Designing a Minibinder for an AraC Family Transcriptional Regulator

The target is an AraC family transcriptional regulator from Cyclobacteriaceae, and the sequence used here may represent just one domain of the protein.

Target sequence: MKPIIHLSTISDLYRLFGLGPNHHPLVAVLDFSKVSEQVEKHTRISTDFYSIMFKNYCKNTIKYGRKNIDFHDGSLICIAPNQMIEMDDEVESTENMMGWGLFFHPDLIRATSLNEKMKDYSFFSYEISESLHLSNKEKNILYECVQQIRTELQENIDVYSQNIIVSTIELLLNFCSRFYGRQMITRSNTNKTIVSQVEGILHQHFTSDEISEKGFPTVKYLAEKVNLSAS

Starting minibinder, 80 residues: ESLEERAKLEIIRDENGRPEYYLFTLPNGIERLVKASDVHPSMTEEDVRVVFYGMIVLFLAGVSNIEIMEVLKRVLKQPR

Predicted complex (target, then binder):
Amino acid sequence: MKPIIHLSTISDLYRLFGLGPNHHPLVAVLDFSKVSEQVEKHTRISTDFYSIMFKNYCKNTIKYGRKNIDFHDGSLICIAPNQMIEMDDEVESTENMMGWGLFFHPDLIRATSLNEKMKDYSFFSYEISESLHLSNKEKNILYECVQQIRTELQENIDVYSQNIIVSTIELLLNFCSRFYGRQMITRSNTNKTIVSQVEGILHQHFTSDEISEKGFPTVKYLAEKVNLSAS
Amino acid sequence: ESLEERAKLEIIRDENGRPEYYLFTLPNGIERLVKASDVHPSMTEEDVRVVFYGMIVLFLAGVSNIEIMEVLKRVLKQPR
Repeated sequence: MKPIIHLSTISDLYRLFGLGPNHHPLVAVLDFSKVSEQVEKHTRISTDFYSIMFKNYCKNTIKYGRKNIDFHDGSLICIAPNQMIEMDDEVESTENMMGWGLFFHPDLIRATSLNEKMKDYSFFSYEISESLHLSNKEKNILYECVQQIRTELQENIDVYSQNIIVSTIELLLNFCSRFYGRQMITRSNTNKTIVSQVEGILHQHFTSDEISEKGFPTVKYLAEKVNLSAS
Repeated sequence: ESLEERAKLEIIRDENGRPEYYLFTLPNGIERLVKASDVHPSMTEEDVRVVFYGMIVLFLAGVSNIEIMEVLKRVLKQPR
């Protein structure tokens, strides 16, 4: 069976890559050239945090749904919590790994307006069949955001630090939206009526004091209830 | 092959045969891993399967990855 590694915390990420202690429990910036540990080929990785990774080079292929995403010079990928990825190619030290990663746990943004906006960043979607290639100007824009976050983490944390970090993450994500919008098709906004309908049907099923002759709902049943309600 | 044939729910069990993880594979092959410890104890494996069916419907309706996972976690964490 292929090994599964689940990373619940930023500290777990540091431990996996053989890094020293992390500066902040909910957000980290990594320099991939300083990672000393490598993950075995075909390891399946899932996390509880958002991951935004830029790689200057790579012969790696990452499975993302049914598609292999080739990392090559200047590539960006964004991974949402609970998404599974698999290291599909040899990641051995035949070449130095260069680039950066920004990782943040949902608890960092839970009480901020960014939390409600995260669903609008469709490039965390499985619909992206290729990693985003960045121009040198685009690389520099994102690098400056990442370095601002790194600088804030290295200084004494004060009452302003969370707002500065969260605002900088949002700026970075907005640039990512612009760059993905130029190169890739992104998903449409969510139909909130359908989400509320499905969630309501599930809640009624689990909390109902009625016994249904059908037993548990099927995909077809749920789809029909949503279609009927939407008409 | 149909999109329904691509979707599956796998239960990864510990040494005692109890669920450790639920692995949700969406119709496009993307996999989501949920720790069994994050699911309310009153939820049965069949209840989790019904939630999975809801995920498939949301996916087919074009709901974003982040919002599908928010709904999933919210429903699985509540008592039956």

The site has two main parts. One comprises the target's strands and loops around His6, Ser46 and Asn82 to Met84, together with the nearby stretch from Met118 to Tyr126. The other is a largely hydrophobic, helical surface running from Ile194 to Ala223. The binder lays its third strand against the first part, its first helix against the second, and its second helix across both.

All structures and outcomes described here come from computational prediction, and none has been tested experimentally. Each round mutates the binder and compares the result with the reference, the best design so far.

Round 1. The mutation N65V replaces an asparagine in the binder's second helix that rests against the target's Gln83 and Ser125 and hydrogen-bonds to the backbone of Phe124. Predicted binding is essentially unchanged, and the starting design remains the reference. Val65 gives up the Phe124 bond and the Gln83 contact, but it packs against Ser125 and bonds to it through its own backbone. The losses and gains may simply cancel.

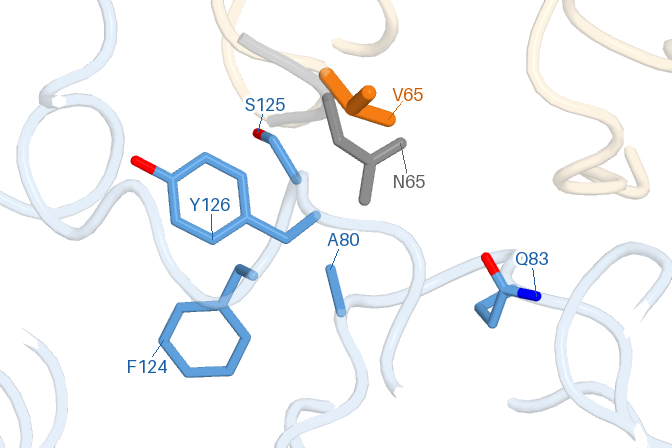
The N65V site beside target Gln83, Phe124 and Ser125, with the old side chain in gray, the new one in orange and target residues in blue. The close-ups each come from a single predicted structure, whose polar contacts are dashed; the description keeps to bonds found in a majority of the models.

Round 2. R32L, M43K and I66V are made together. In the binder, Arg32 lies against target Gln83, Met43 against Phe206, and Ile66 against Tyr50, Met118, Lys119 and Phe124. The modelled interface improves greatly, and this design becomes the reference. Leu32 and Lys43 keep their predecessors' partners, while the smaller Val66 retains Met118 and Lys119. The contacts do not explain so large a gain, and no single mutation can be credited.

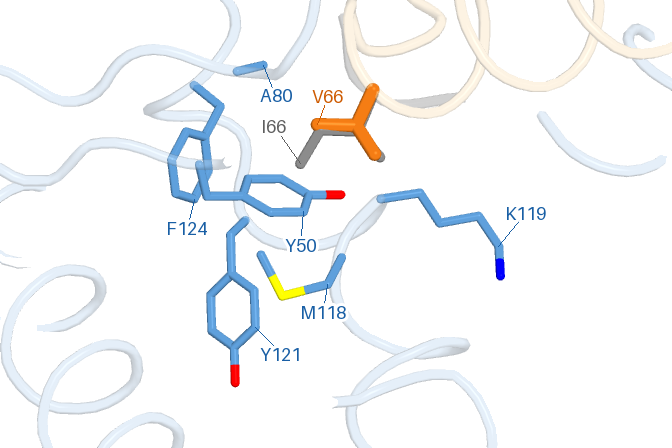
I66V among target Tyr50, Met118, Lys119 and Phe124.

Round 3. This round combines L33G, Y53R and K73R. The binder's Leu33 touches target Ser46 and Met84, Tyr53 lies along Pro217 to Val219, and Lys73 hydrogen-bonds to Asn82. Computed binding goes down, so the mutations are dropped. Gly33 preserves the backbone bonds to Asn82 but has no side chain to pack. Arg53 bonds to the Pro217 backbone, and Arg73 still reaches Asn82. Lost packing and a more flexible strand are plausible causes, although the three effects cannot be separated.

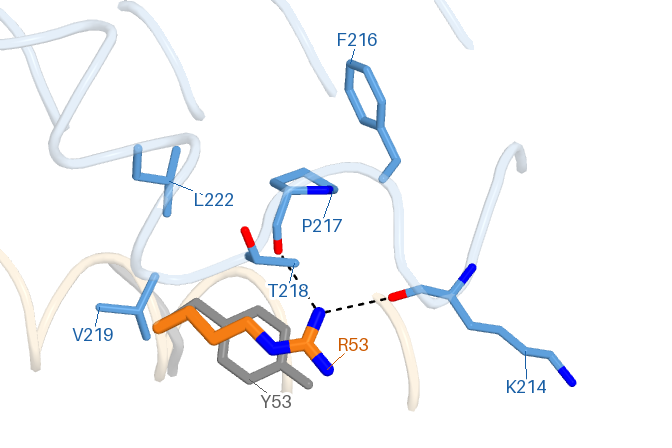
Y53R beside target Pro217, Thr218 and Val219.

Round 4. G54I adds a side chain to the binder's first helix, where glycine only grazes target Val198 and Leu222. The modelled interface is about as good as before, and the reference stands. Ile54 packs against Val198, Leu202 and Leu222, but the binder's Tyr53 loses Thr218 and its Val57 loses Ala223. Filling one space apparently comes at the expense of neighboring contacts.

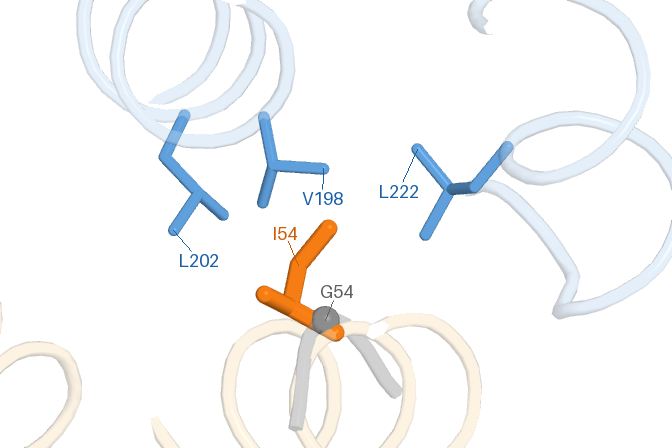
G54I facing target Val198, Leu202 and Leu222.

Round 5. N65V is tried again, now in the design carrying the round 2 mutations. Here the binder's Asn65 packs against target Ser125 and bonds to it through the backbone. Predicted binding is stronger, and Val65 joins the reference. Valine makes the same contacts. In this setting asparagine has no bond to Phe124 to surrender, which may be why a nonpolar replacement now pays. A mutation's value can depend on the rest of the design.

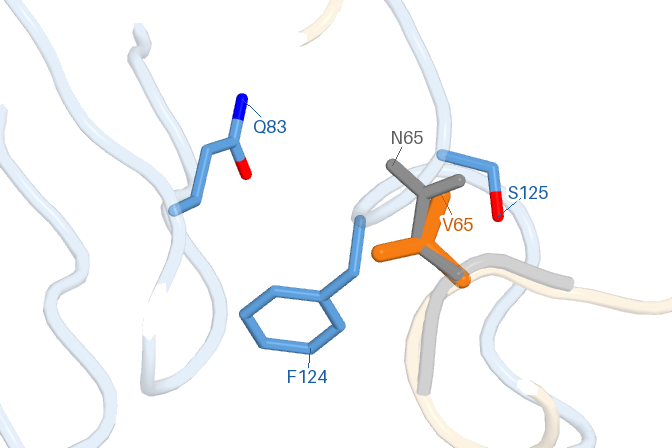
N65V near target Gln83, Phe124 and Ser125.

Round 6. The binder's Val50, which touches target His205, Phe206, Phe216 and Pro217, receives the mutation V50T. Computed binding holds roughly level, and valine stays. Thr50, similar in shape but more polar, keeps only Phe206 and Pro217. The other contacts seem to contribute little.

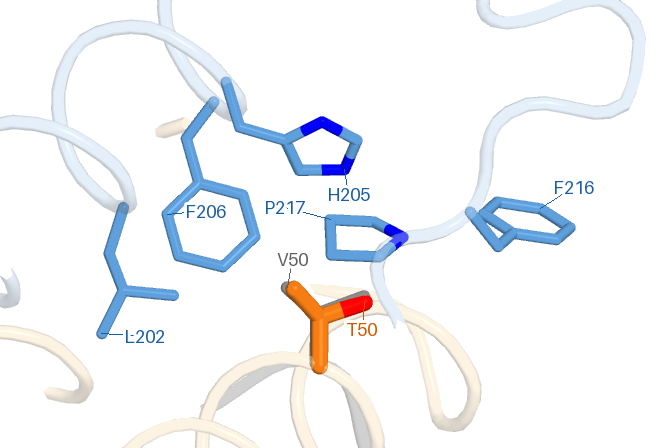
V50T near target His205, Phe206, Phe216 and Pro217.

Round 7. E31Q, K73Y and R80M each remove a charged side chain from the binder. Glu31 forms a salt bridge with target Arg44 and a backbone bond with Met84, Lys73 bonds to Asn82, and Arg80 lies against Phe206 and bonds to its backbone. The modelled interface improves, and all three are carried forward. Gln31 loses the salt bridge but keeps the backbone bond and packs against Met84. Tyr73 both bonds to and packs against Asn82, while Met80 touches Phe206 and Thr207. The added packing may outweigh the lost polar interactions, though the gain belongs to the group.

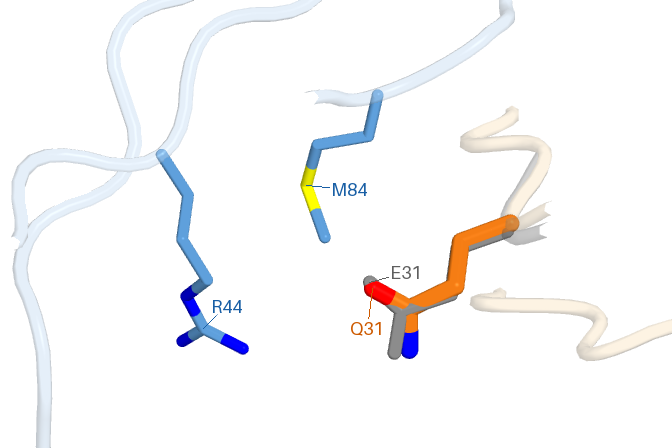
E31Q beside target Arg44 and Met84.

Round 8. Next come L23M, Y53F and L58R. The binder's Leu23 touches target Met84, Tyr53 covers Pro217 to Val219, and Leu58 sits against Val195 and Val198. Predicted binding is much weaker, and the set is discarded. Met23 keeps its partner, but Phe53 shifts to Phe216, and Arg58 makes only glancing contact with Val195 and Glu199. Neighboring binder residues also lose their hold on the target. A charge facing the two valines is a likely contributor, but it is not tested alone.

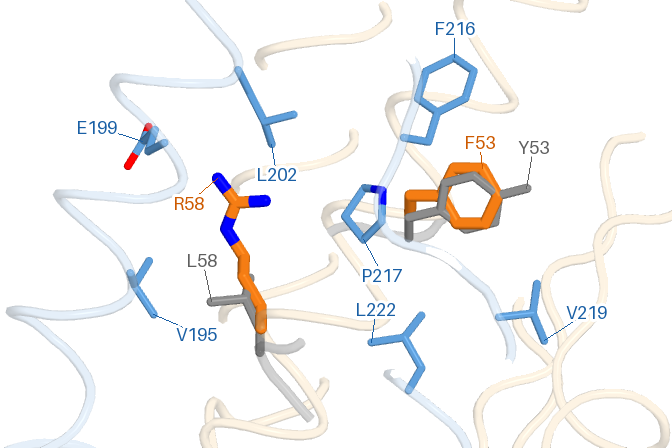
Y53F and L58R with target Val195, Glu199, Phe216, Pro217 and Val219.

Round 9. Y21I, R49Y and Y53H are introduced together. The binder's Tyr21 rests on target Ile4, Arg49 has no consistent partner, and Tyr53 lies along Pro217 to Val219. The modelled interface deteriorates, leaving the reference in place. Ile21 still touches Ile4, Tyr49 and His53 both reach Phe216, and His53 bonds to the Pro217 backbone. These additions do not account for the decline, although Leu33 of the binder does lose its contact with Met84.

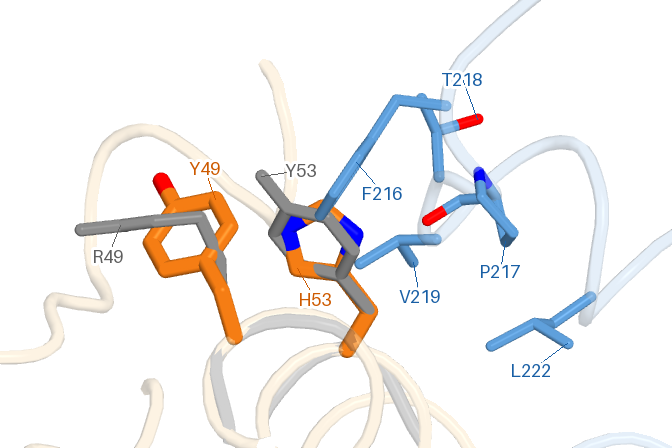
Y53H and R49Y beside target Phe216 to Val219.

Round 10. L33W enlarges the binder residue that packs against target Ser46 and Met84 and makes backbone bonds to Asn82. Computed binding goes down sharply, and leucine is retained. Trp33 keeps those contacts and adds His6, while the binder's Lys35 loses His6. The bulky ring may fit poorly and displace its neighbor. Together with round 3, this suggests that the position suits a medium-sized hydrophobic side chain.

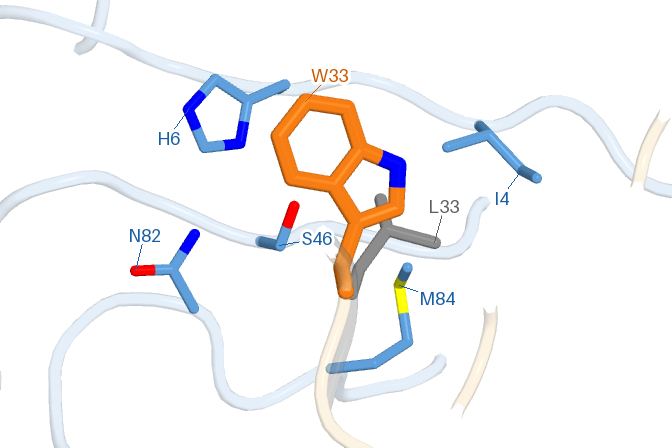
L33W among target His6, Ser46, Asn82 and Met84.

Round 11. V65T exchanges a methyl group for a hydroxyl where the binder's Val65 packs against target Ser125 and bonds to it through the backbone. Predicted binding is far weaker, so Val65 stays. Thr65 adds a hydrogen bond to Ser125, but the binder's Asn28 loses its bond to that residue's backbone. As in round 5, the position appears to prefer a nonpolar group in this setting, perhaps because a polar one disturbs the surrounding bonds.

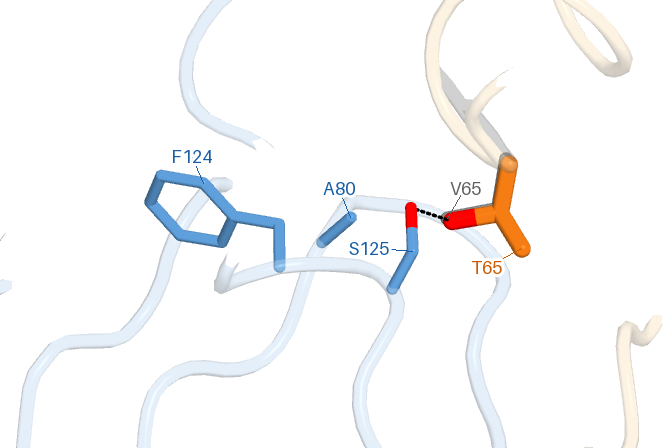
V65T next to target Ala80, Phe124 and Ser125.

Round 12. Y21E puts an acidic residue in the binder's second strand, where tyrosine packs against target Ile4. The modelled interface deteriorates markedly, and the mutation is rejected. Glu21 hardly reaches Ile4, and the binder's Leu33 trades Met84 for Ile4. A carboxylate is probably a poor substitute for a broad ring against this hydrophobic side chain.

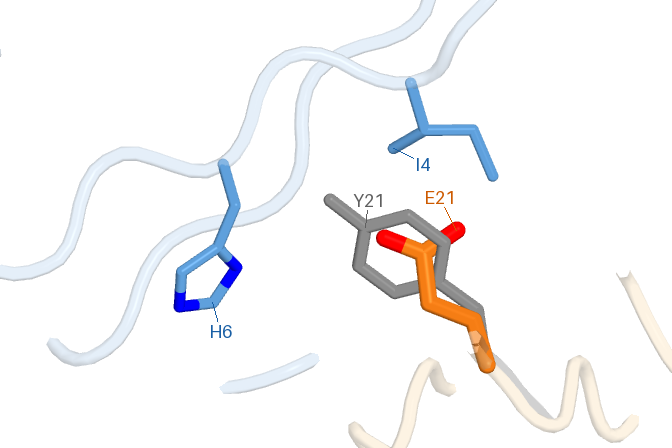
Y21E near target Ile4 and His6.

Round 13. The mutations are L32N, V34Q and G54Y. The binder's Leu32 contacts target Gln83, Val34 only brushes Asn82, and Gly54 is barely within reach of Val198 and Leu222. Computed binding drops steeply, and none is kept. Asn32 turns to Asn82, Gln34 remains marginal, and the binder's Met69 loses its packing and Tyr73 its bond there. Tyr54 contacts Val198, Ile201, Leu202 and Leu222 while Tyr53 loses Thr218, as in round 4. Either disturbance could be responsible.

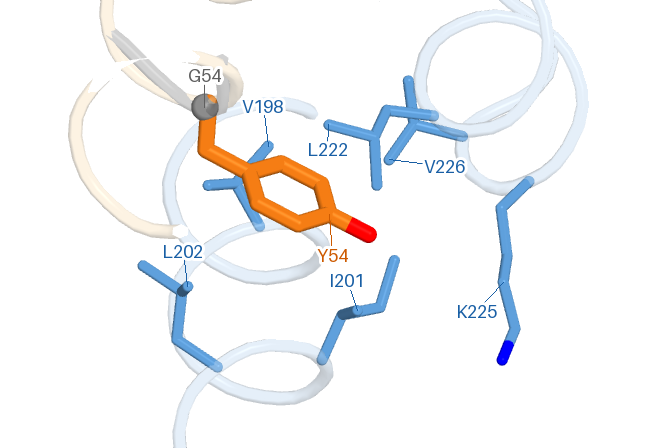
G54Y facing target Val198, Ile201, Leu202 and Leu222.

Round 14. V50S shortens the binder's Val50, which now touches target His205 and Pro217. Predicted binding shows no clear change, and the reference is unaltered. Ser50 touches Pro217 alone. As with threonine, the position seems to tolerate a small polar residue.

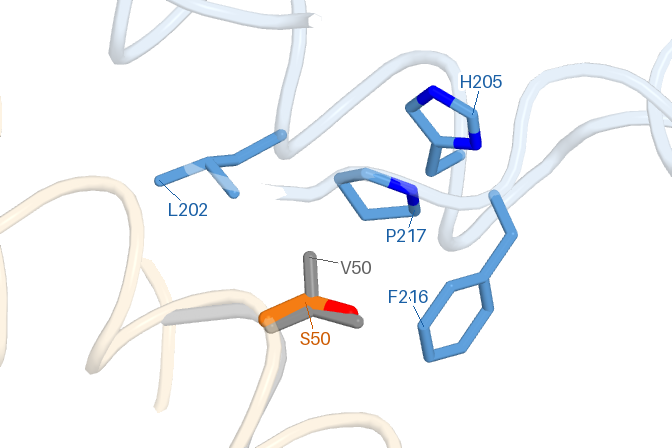
V50S near target His205 and Pro217.

Round 15. L32T, V50Y and V71I alter binder residues that contact target Gln83, His205 with Pro217, and Glu199, respectively. Computed binding goes down, and the combination is set aside. Thr32 and Ile71 keep the same partners, while Tyr50 extends to Leu202 and Leu222. Crowding at position 50 or the loss of leucine at 32 could be the cause, but the contacts do not settle it.

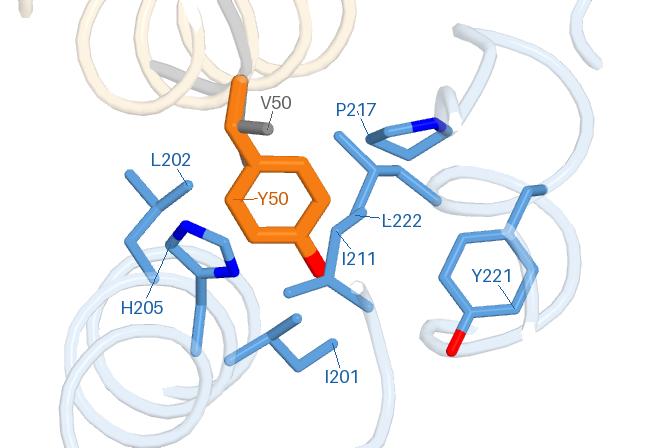
V50Y among target Leu202, His205, Pro217 and Leu222.

Round 16. Q31S trims the binder's Gln31, which packs against target Met84 and pairs with its backbone. The modelled interface neither gains nor loses appreciably, so glutamine remains. Ser31 loses the packing but preserves the backbone bond, suggesting that strand pairing matters more here than the side chain.

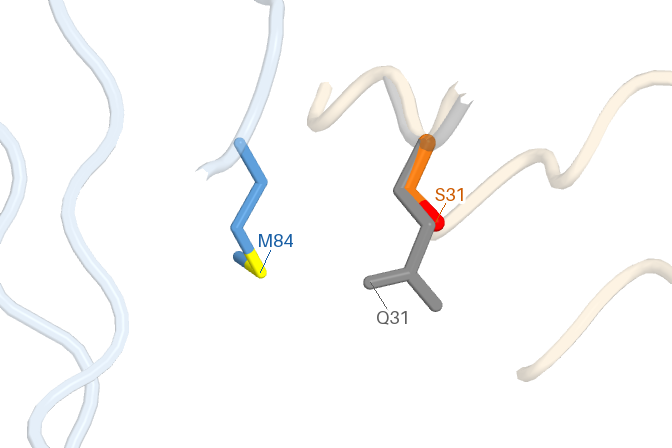
Q31S beside target Met84.

Round 17. Y21L, L32R and K43Y replace binder residues that lie against target Ile4, Gln83 and Phe206, respectively. Predicted binding is much weaker, and the reference is kept. The complex cannot be modelled reliably, so no new contacts can be assigned. Losing the ring at 21 and restoring arginine at 32 would fit earlier trends, but neither is isolated here.

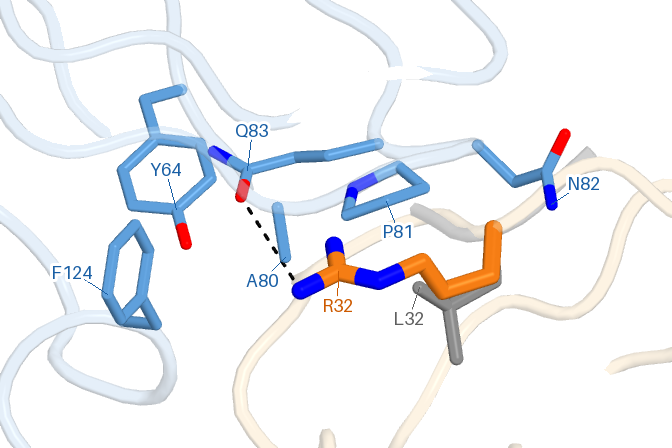
L32R with target Pro81, Asn82, Gln83 and Phe124.

The best design overall is the one from round 7, carrying E31Q, R32L, M43K, N65V, I66V, K73Y and R80M. Its predicted binding is far stronger than that of the starting design, and its interface is modelled with confidence.

Final sequence: ESLEERAKLEIIRDENGRPEYYLFTLPNGIQLLVKASDVHPSKTEEDVRVVFYGMIVLFLAGVSVVEIMEVLYRVLKQPM

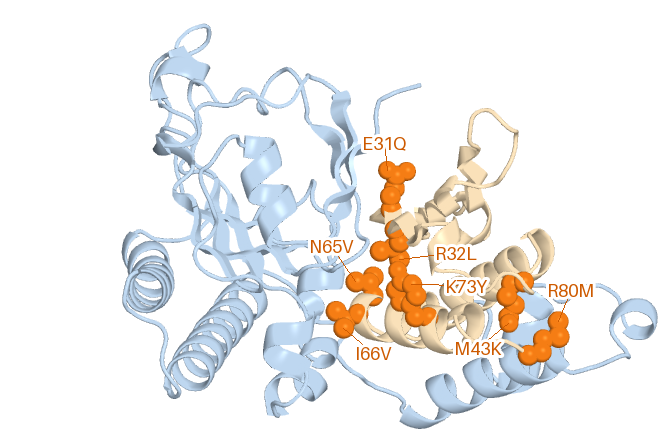
The whole final complex, with the target in pale blue, the binder in pale orange and side chains that differ from the start as orange spheres.

For this target, the predictions favor a binder strand that pairs with the target's Asn82 and Met84 through the backbone at positions 33 and 31. They favor leucine at binder position 33, tyrosine at 21 against Ile4, and nonpolar valine at 65 against Ser125. Leu32, Lys43, Val66, Tyr73 and Met80 belong to the preferred design, though their support comes only from grouped mutations. Against the target's helical surface, the predictions favor keeping the binder's Tyr53 along Pro217 to Val219 and Leu58 against Val195 and Val198, again on grouped evidence. Positions 31 and 50 accept small polar residues, and isoleucine at 54 brings no net gain.

The clearest things to avoid, by these predictions, are a bulky ring at 33, an acidic residue at 21 and a hydroxyl at 65. Arginine at 58 and tyrosine at 50 or 54 are also suspect. Throughout, preserving the fit of neighboring residues appears to matter more than adding contacts.